# Shaping a minibinder, side chain by side chain

The target was phospholipase A2 inhibitor and Ly6/PLAUR domain-containing protein-like isoform X1, from Gymnophiona.

Target sequence: MGKKKRPPTRQTRKGSKSNHGHLKTAPKCPISPWMSQKWLGAAQSPGDALNCEVCYAENRSCESSSQSCNQDNKYDECQSSTTEIYNGGNMTTIFKKSCVLFPPTCNSSLSFSTQNLTMRFQSRCCNSENCNTDTIILPPKNTTKNGVRCPVCEASYSNICDSKGQIMECTGEEIKCINYVGKINERGWNITQIAYRGCTTKEDCEVLAKLRSDALIEAEFQCTPGISTTA

Starting binder: MKKKKKSKFAKYMEKKLKKFAKKVKKFKKKGGGGPSSPSDLAKLRQELMQIFFEMQLNPDGDISEDLFKEFAEQVKEVFS

Backbone model:
């Protein structure tokens, strides 16, 4: 259960300074407060903007190149992330490296499952030149049932996903049940609604909450403790 | 006027969605033709959910208005 013997997640996070939310900082703006502090003090010019590796690859090595995060001076971190998606017997692994403005997904390890879909995500963020060179390799999925049971609904493309009494047994670190309704919103119009229910991690619930509070997603969701029964 | 520079991620997502749209057209053209038609519809719906999660986990503005519109159209095609 969550026994990742790799300390690298913490080591990779150590590349991030205390500016990453360990202080009672002022309310978050689109620009990180700790970055603005260093920015102001160092008088960093646009020519000194952070460079990050940039790539996107599906089921192949991520051939990256360095790019400046200098666009609008908004990006202050490098990110490397890996998403594994198991869907109906097919597995897809997605690698991404980019400049980011310290999103709530930084340094997270997330997992969500229905009966036929599992999505796993891990990322590391850092703030030195091209620091995101490493490709994250997710550990094998822990398929050990953990005693938590959750209502499951594969997907509904409306504002409700009715499980209709369907229940799944959760595995590994997926110890929470989620009921999610989200919108994909583009400036002013054309909203798509997606609802789902299943097993998820506590950290996924926390990251979703931060994404919503930062207005990066438009969603309503409930994460609840699963019902553990020994019958 | 609302033109945004497309990132490498946005281009991959557009390509993925276009490939998905072709799958949907093939599925609807034959009435799900071929073996496993009910299973094929379920897989299409699950793939659409996968695309949604990929967009959700990358909230940094990489996704264009055109991609959102195409996604919404595919939702309609798969659930109509």
């Amino acid at each position: 259960m969550g026994k990742k013997k790799r300390p690298p997640t913490r080591q990779t996070r150590k590349g991030s300074k205390s500016n990453h939310g360990h202080l009672k900082t002022a309310p978050k703006c689109p620009i990180s407060p700790w970055m603005s502090q260093k920015w102001l003090g160092a008088a960093q010019s646009p020519g000194d903007a952070l460079n990050c590796e940039v790539c996107y690859a599906e089921n192949r090595s991520c051939e990256s190149s360095s790019q400046s995060c200098n666009q609008d001076n908004k990006y202050d971190e490098c990110q490397s992330s890996t998403t594994e998606i198991y869907n109906g017997g097919n597995m897809t692994t997605i690698f991404k490296k980019s400049c980011v403005l310290f999103p709530p997904t930084c340094n997270s390890s997330l997992s969500f499952s229905t009966q036929n879909l599992t999505m796993r995500f891990q990322s590391r963020c850092c703030n030195s030149e091209n620091c995101n060179t490493d490709t994250i390799i997710l550990p094998p999925k822990n398929t050990t049932k953990n005693g938590v049971r959750c209502p499951v609904c594969e997907a509904s493309y409306s504002n409700i996903c009715d499980s209709k009494g369907q229940i799944m047994e959760c595995t590994g670190e997926e110890i929470k049940c989620i009921n999610y309704v989200g919108k994909i919103n583009e400036r002013g119009w054309n909203i798509t609604q997606i609802a789902y229910r299943g097993c998820t991690t506590k950290e996924d619930c926390e990251v979703l909450a931060k994404l919503r509070s930062d207005a990066l997603i438009e969603a309503e969701f409930q994460c609840t403790p699963g019902i553990s029964t020994t019958a | 006027m609302k033109k945004k520079k497309k990132s490498k991620f946005a281009k991959y997502m557009e390509k993925k969605l276009k490939k998905f749209a072709k799958k949907v057209k093939k599925f609807k053209k034959k009435g799900g033709g071929g073996p496993s038609s009910p299973s094929d519809l379920a897989k299409l719906r699950q793939e659409l959910m996968q695309i949604f999660f990929e967009m959700q986990l990358n909230p940094d503005g990489d996704i264009s208005e055109d991609l959102f519109k195409e996604f919404a159209e595919q939702v309609k095609e798969v659930f109509s």

Every structure and every shift in binding described here was predicted by computation, and none was checked by measurement.

## The first helix and the charged contacts

We began with proline in place of the binder's Lys8, in helix 1. In predicted binding, this candidate far outperformed the starting design, and it became the current lead. Lysine had only grazed target Cys55, whereas proline rested against target Val54. Farther away, binder Gln56 gained a hydrogen bond to target Tyr196. A compact, nonpolar ring plausibly suited the valine better than a long, charged chain.

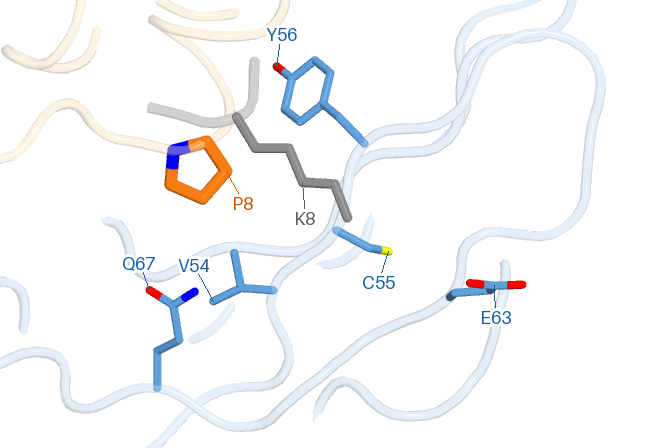
Proline (orange) in place of binder Lys8 (gray), with target residues including Val54, Cys55 and Tyr56 in blue. Here and below, any dashes link polar atoms that lie close in one sampled model; only those that persist from model to model count as bonds in the text.

Next came phenylalanine in place of the binder's loop residue Gly61, and aspartate in place of Glu65 in helix 3. Binding-wise, the candidate was predicted to be impaired, and the lead stood. Position 61 found no lasting partner either way, and the shorter acid kept the salt bridge to target Arg187. The binder shifted on the target, but these local contacts left the loss unexplained.

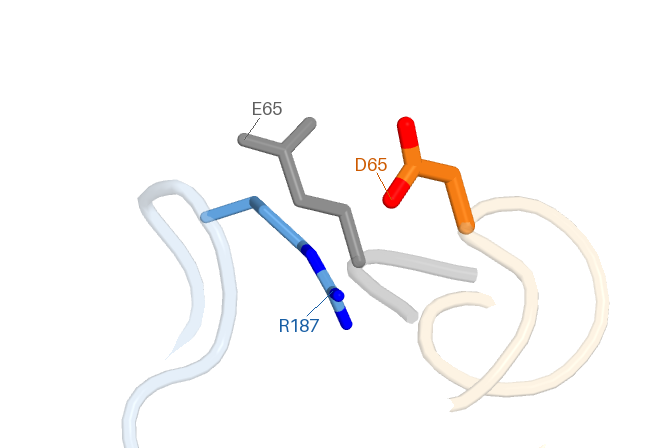
Aspartate in place of binder Glu65 near target Arg187, with the old binder overlaid on the new pose.

Then we had arginine in place of both Lys16 and Gln50, and glutamate in place of Lys69, one mutation per binder helix. This candidate was expected to bind far more weakly than the current lead and was dropped. Arg16 kept a salt bridge to target Glu58, while Arg50 joined it there and gave up glutamine's hydrogen bond to target Asn87. Glu69 lost lysine's contact with target Glu186, and binder Glu65 came close to that same acid. Repulsion may have contributed, though no mutation could be singled out.

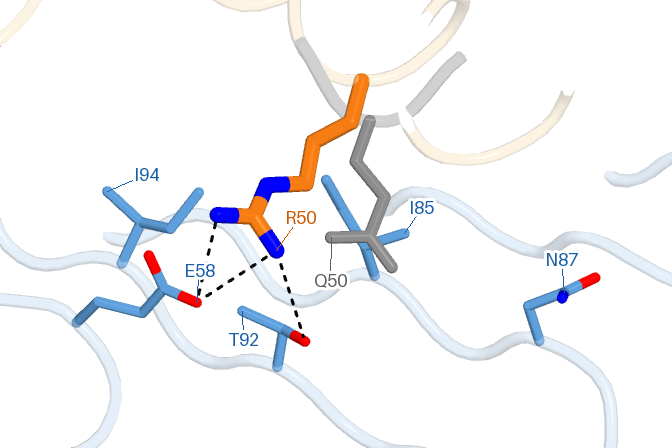
Arginine in place of binder Gln50, with target Glu58, Ile85, Asn87 and Ile94.

## Helix 2 and its neighbors on helix 3

The next candidate put histidine in place of binder Leu48, in helix 2, and tryptophan in place of Phe68, in helix 3. It outperformed the current lead in the predictions, and both mutations were carried forward. Leucine had made no steady contact, but histidine hydrogen-bonded to target Ser156 and Thr192, both small polar residues. Tryptophan kept target Ile184 and exchanged Leu216 and Ile217 for Glu186 and Ile191 as the binder resettled. Either mutation could have supplied the gain.

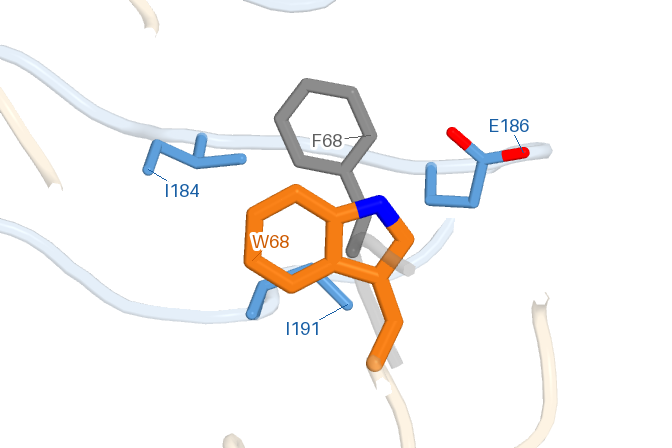
Tryptophan in place of binder Phe68 near target Ile184, Glu186 and Ile191, with the old binder overlaid on the new pose.

What about methionine in place of binder Phe53, in helix 2? Predicted binding was essentially unchanged, and phenylalanine stayed. Its ring had touched target Phe112, Leu117, Met119, Ile194 and Tyr196, of which methionine kept only Phe112. Binder Met49 picked up target Leu117, however, so neighbors may have compensated.

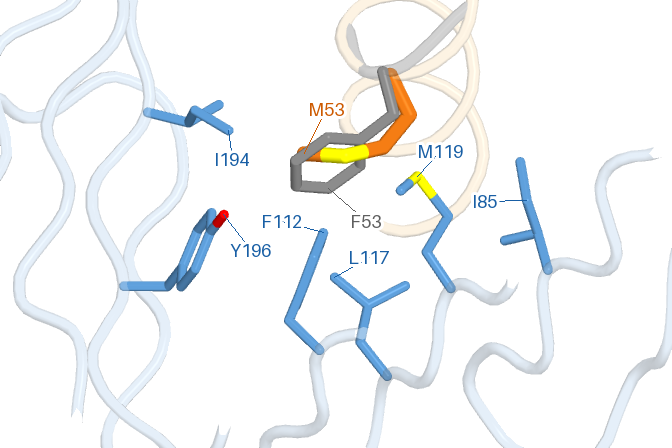
Methionine in place of binder Phe53, among target Phe112, Leu117, Met119 and Tyr196.

We moved to arginine in place of the binder's Lys4, near its amino terminus, and leucine in place of Phe52 in helix 2. The prediction was for far weaker binding than the current lead, so neither was kept. Position 4 had no stable contact before or after. Phe52 had spread across target Tyr180, Gly182, Lys183, Ile184 and Ile194, while leucine reached only Gln193 and Ile194. Losing that broad, flat ring was the likelier cause.

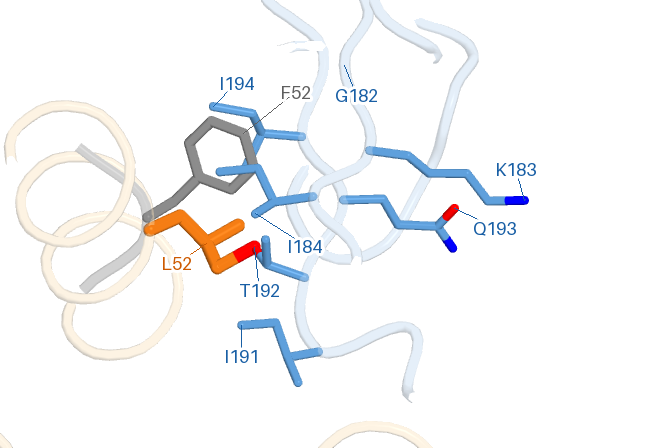
Leucine in place of binder Phe52, with target Gly182, Lys183, Ile184, Gln193 and Ile194.

Along the same binder helix came alanine in place of Phe53 and serine in place of Glu54. This pair underperformed the current lead in modelled binding and was set aside. Of the target's hydrophobic cluster, alanine touched only Met119. Serine removed an acid from beside target Glu58, but also lost a hydrogen bond to target Tyr56. The smaller side chains probably left too much surface uncovered.

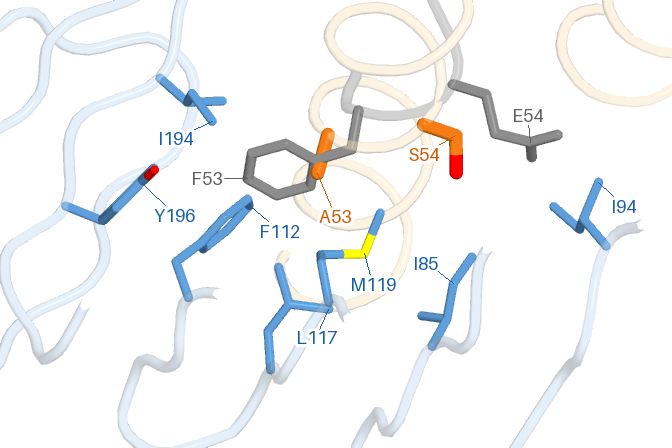
Alanine and serine in place of binder Phe53 and Glu54, with target Ile85, Ile94, Phe112 and Met119.

Another helix 2 candidate had arginine in place of Gln46, histidine in place of Phe52 and leucine in place of Gln56. Binding-wise, it was computed to be about unchanged, and the lead held. Arg46 still hydrogen-bonded to target Asn87. His52 preserved much of the ring's packing and added hydrogen bonds to target Tyr180 and Thr192, while Leu56 lost glutamine's bond to Tyr180 and met target Leu211. The binder also moved, breaking its Lys16 salt bridge, so gains and losses may have cancelled.

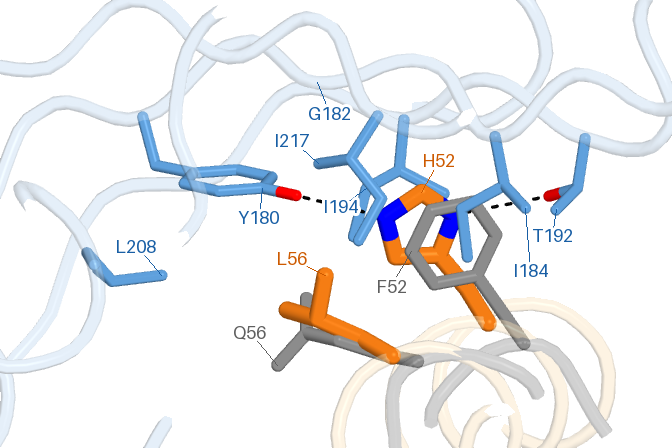
Histidine and leucine in place of binder Phe52 and Gln56, with target Tyr180, Thr192, Ile194 and Ile217.

## Across the helices and the connecting loop

In helix 3, we saw threonine in place of binder Val75. It was expected to bind more weakly than the current lead, so valine remained. Valine had leaned on target Tyr157, whereas threonine met target Thr192. The pose changed, and binder His48 lost its hydrogen bond to that same target threonine. With size nearly constant, the added polarity seemed the likely trouble.

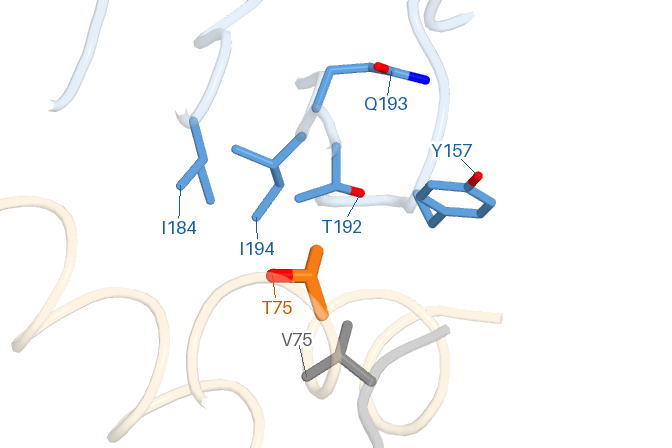
Threonine in place of binder Val75, with target Tyr157 and Thr192.

Then came lysine in place of binder Pro8 and leucine in place of His48, restoring two starting residues. The candidate fell short of the current lead in predicted binding, and Pro8 and His48 were retained. Lysine merely brushed the surface where proline had nestled against target Val54 and Cys55, and leucine lost the hydrogen bonds to target Ser156 and Thr192. This agreed with the earlier gains without separating the two effects.

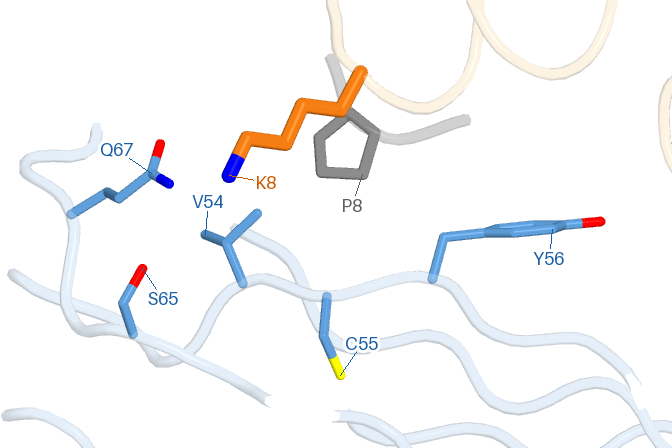
Lysine in place of binder Pro8, with target Val54, Cys55, Ser65 and Gln67.

The next candidate combined histidine in place of binder Phe52, glutamate in place of Gly61 and leucine in place of Trp68. Predicted binding was improved, making this the current lead. His52 kept most of the ring contacts and hydrogen-bonded to target Tyr180. In the loop, Glu61 formed a salt bridge with target Lys96, where glycine had offered nothing. Leu68 left tryptophan's partners for target Trp189, and the shifted binder lost helix 1 contacts with target Glu58. Since His52 had also appeared in a neutral combination, it could not take the credit alone.

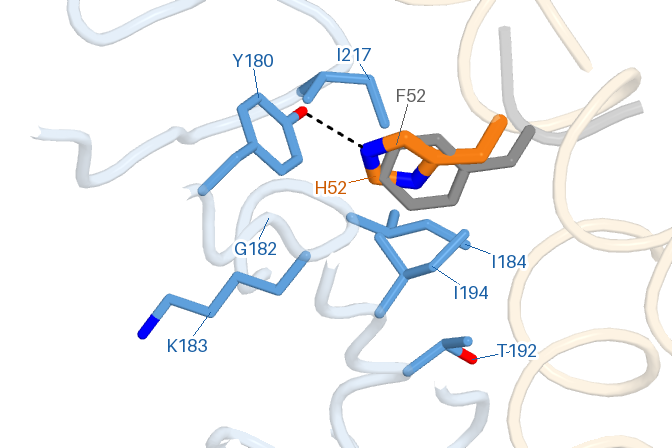
Histidine in place of binder Phe52, with target Tyr180, Gly182, Lys183, Ile194 and Ile217.

## Around the target's Tyr157 and Trp189 loops

We turned to asparagine in place of binder Lys76, in helix 3. Binding was expected to be on par with the current lead, which stayed. Asparagine kept lysine's contact with target Tyr157, added a hydrogen bond to it and reached target Ile191. Perhaps the new bond only repaid the cost of displacing water.

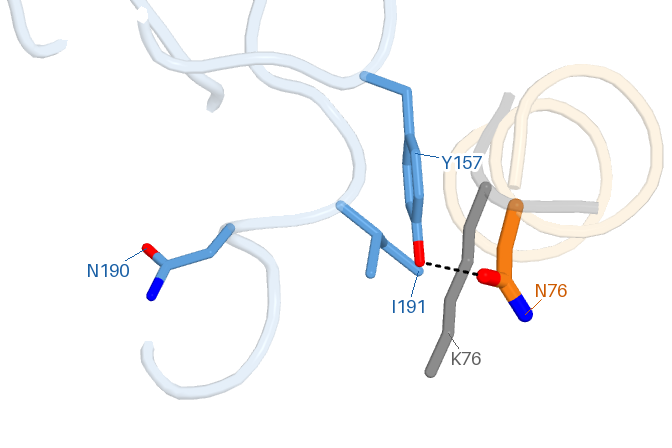
Asparagine in place of binder Lys76, with target Tyr157, Asn190 and Ile191.

Next were asparagine in place of Met49 and leucine in place of Glu54, in binder helix 2, with glutamine in place of Ala72 in helix 3. The set was predicted to underperform the current lead and went no further. Met49 had lain against target Glu154, Ile194 and Tyr196, whereas asparagine hydrogen-bonded to Glu154 and Ser156. Leu54 added target Met119 and Gln72 added target Ile191, but binder His52 lost its bond to target Tyr180. That loss and the missing methionine packing may have outweighed the additions.

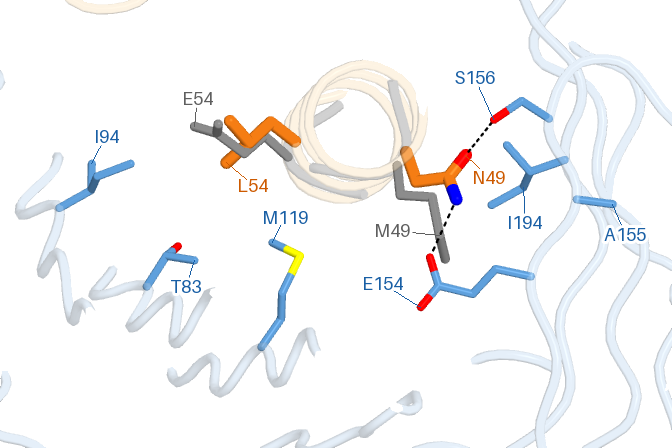
Asparagine and leucine in place of binder Met49 and Glu54, with target Met119, Glu154, Ser156 and Ile194.

And asparagine in place of binder Ala72, by itself? Binding-wise, the prediction was about unchanged, so alanine stayed. Both touched target Trp189, and asparagine added contact with Ile191 and hydrogen bonds to Thr192 and the backbone of Asn190 in that target loop. The contacts did not explain why this richer network brought no benefit.

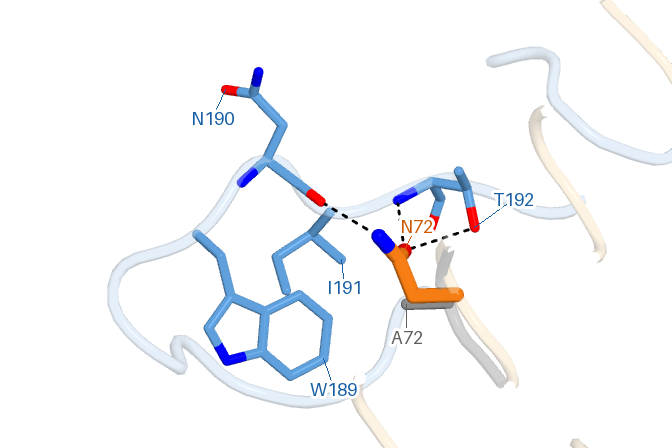
Asparagine in place of binder Ala72, with target Trp189, Asn190, Ile191 and Thr192.

## Helix 2 between target Asn87 and Ile217

Another candidate carried methionine in place of both binder His52 and the loop's Pro59, plus glutamine in place of Phe79 in helix 3. It was expected to bind far more weakly than the current lead and was discarded. Met52 retained several neighbors but lost target Tyr180 and Gly182. Position 59 switched from target Pro103 to Leu211, and Gln79 lost target Ser156 while bonding to the backbone of Tyr157. The result again suggested a preference for a ring at 52, although the other mutations may have shared the blame.

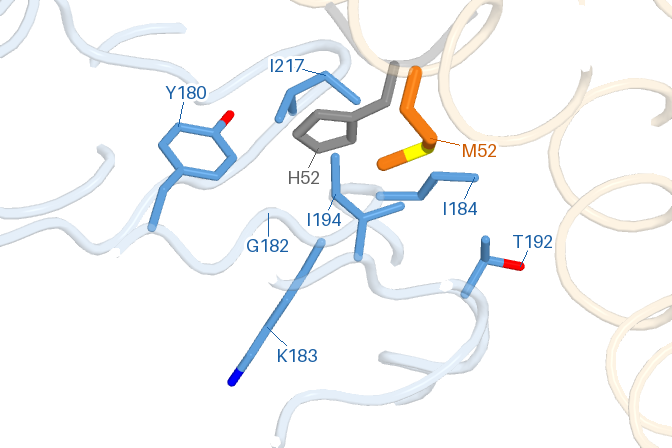
Methionine in place of binder His52, with target Tyr180, Gly182, Ile184 and Ile217.

We then had arginine in place of binder Gln46 and proline in place of Glu65. The pair trailed the current lead in computed binding and was not kept. Arginine held on to target Asn116 and added a hydrogen bond to Asn87, but proline lost glutamate's contact with target Trp189. Lacking a backbone amide hydrogen, proline might also have disturbed helix 3, though its effect was not isolated.

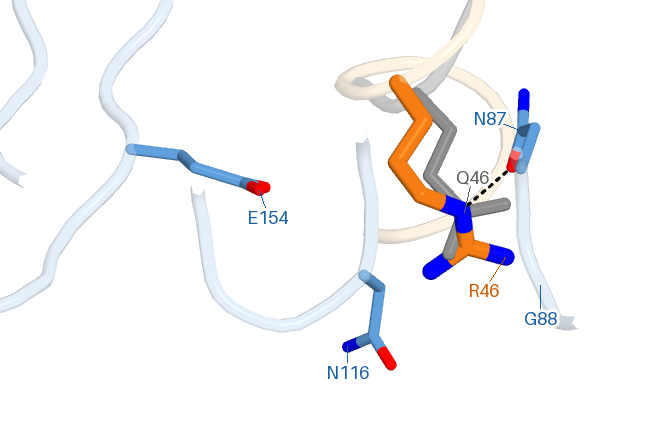
Arginine in place of binder Gln46, with target Asn87, Gly88, Asn116 and Glu154.

With arginine in place of binder Met55, in helix 2, predicted binding was roughly unchanged, and methionine stayed. It had touched target Ile184, Leu216 and Ile217, while arginine kept only Ile184. Those extra hydrophobic contacts apparently mattered little, or were offset as binder His48 regained its hydrogen bond to target Thr192.

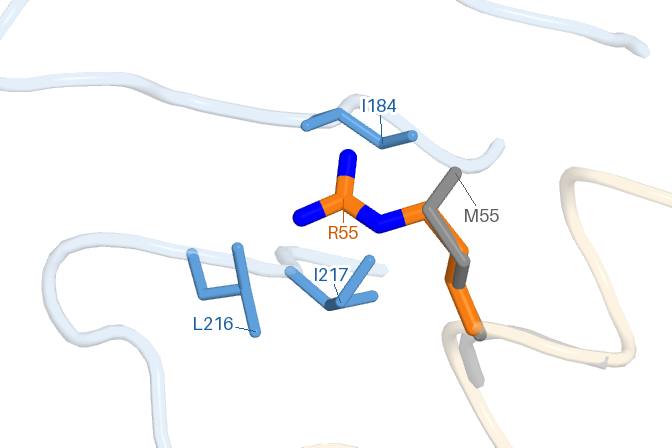
Arginine in place of binder Met55, with target Ile184, Leu216 and Ile217.

## The whole interface

The best design carried proline in place of Lys8, histidine in place of both Leu48 and Phe52, glutamate in place of Gly61 and leucine in place of Phe68. Its predicted binding was far better than at the start, and its interface was modelled with confidence.

Final binder: MKKKKKSPFAKYMEKKLKKFAKKVKKFKKKGGGGPSSPSDLAKLRQEHMQIHFEMQLNPDEDISEDLLKEFAEQVKEVFS

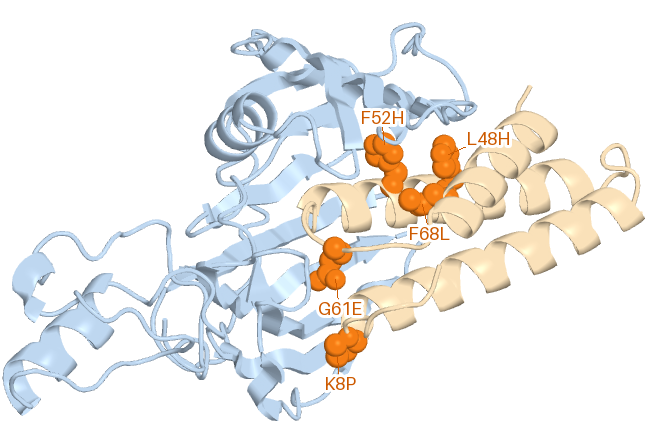
The final complex, with the target pale blue, the binder pale orange and side chains that differ from the start as orange spheres.

So what did this target want? The predictions favored an interface centered on binder helix 2, with a flat ring at position 52, either phenylalanine or histidine, beside target Tyr180. They also favored sizable hydrophobic side chains at binder positions 49 and 53, facing the target's Phe112, Ile194 and Tyr196.

Around that core, proline at binder position 8, against target Val54, gave the only gain traceable to a single mutation. Histidine at binder position 48, bonding to target Ser156, and glutamate at 61, pairing with target Lys96, were favored within combinations. In helix 3, valine was preferred to threonine at 75, while 68 accommodated several hydrophobic shapes.

The predictions argued against removing the ring at binder position 52, shrinking 53 and 54 together, or making 49 polar, and cast doubt on arginine at 50, glutamate at 69 and proline at 65, although each warning came from combined mutations. Extra hydrogen bonds from binder positions 72 and 76 earned no clear gain in predicted binding.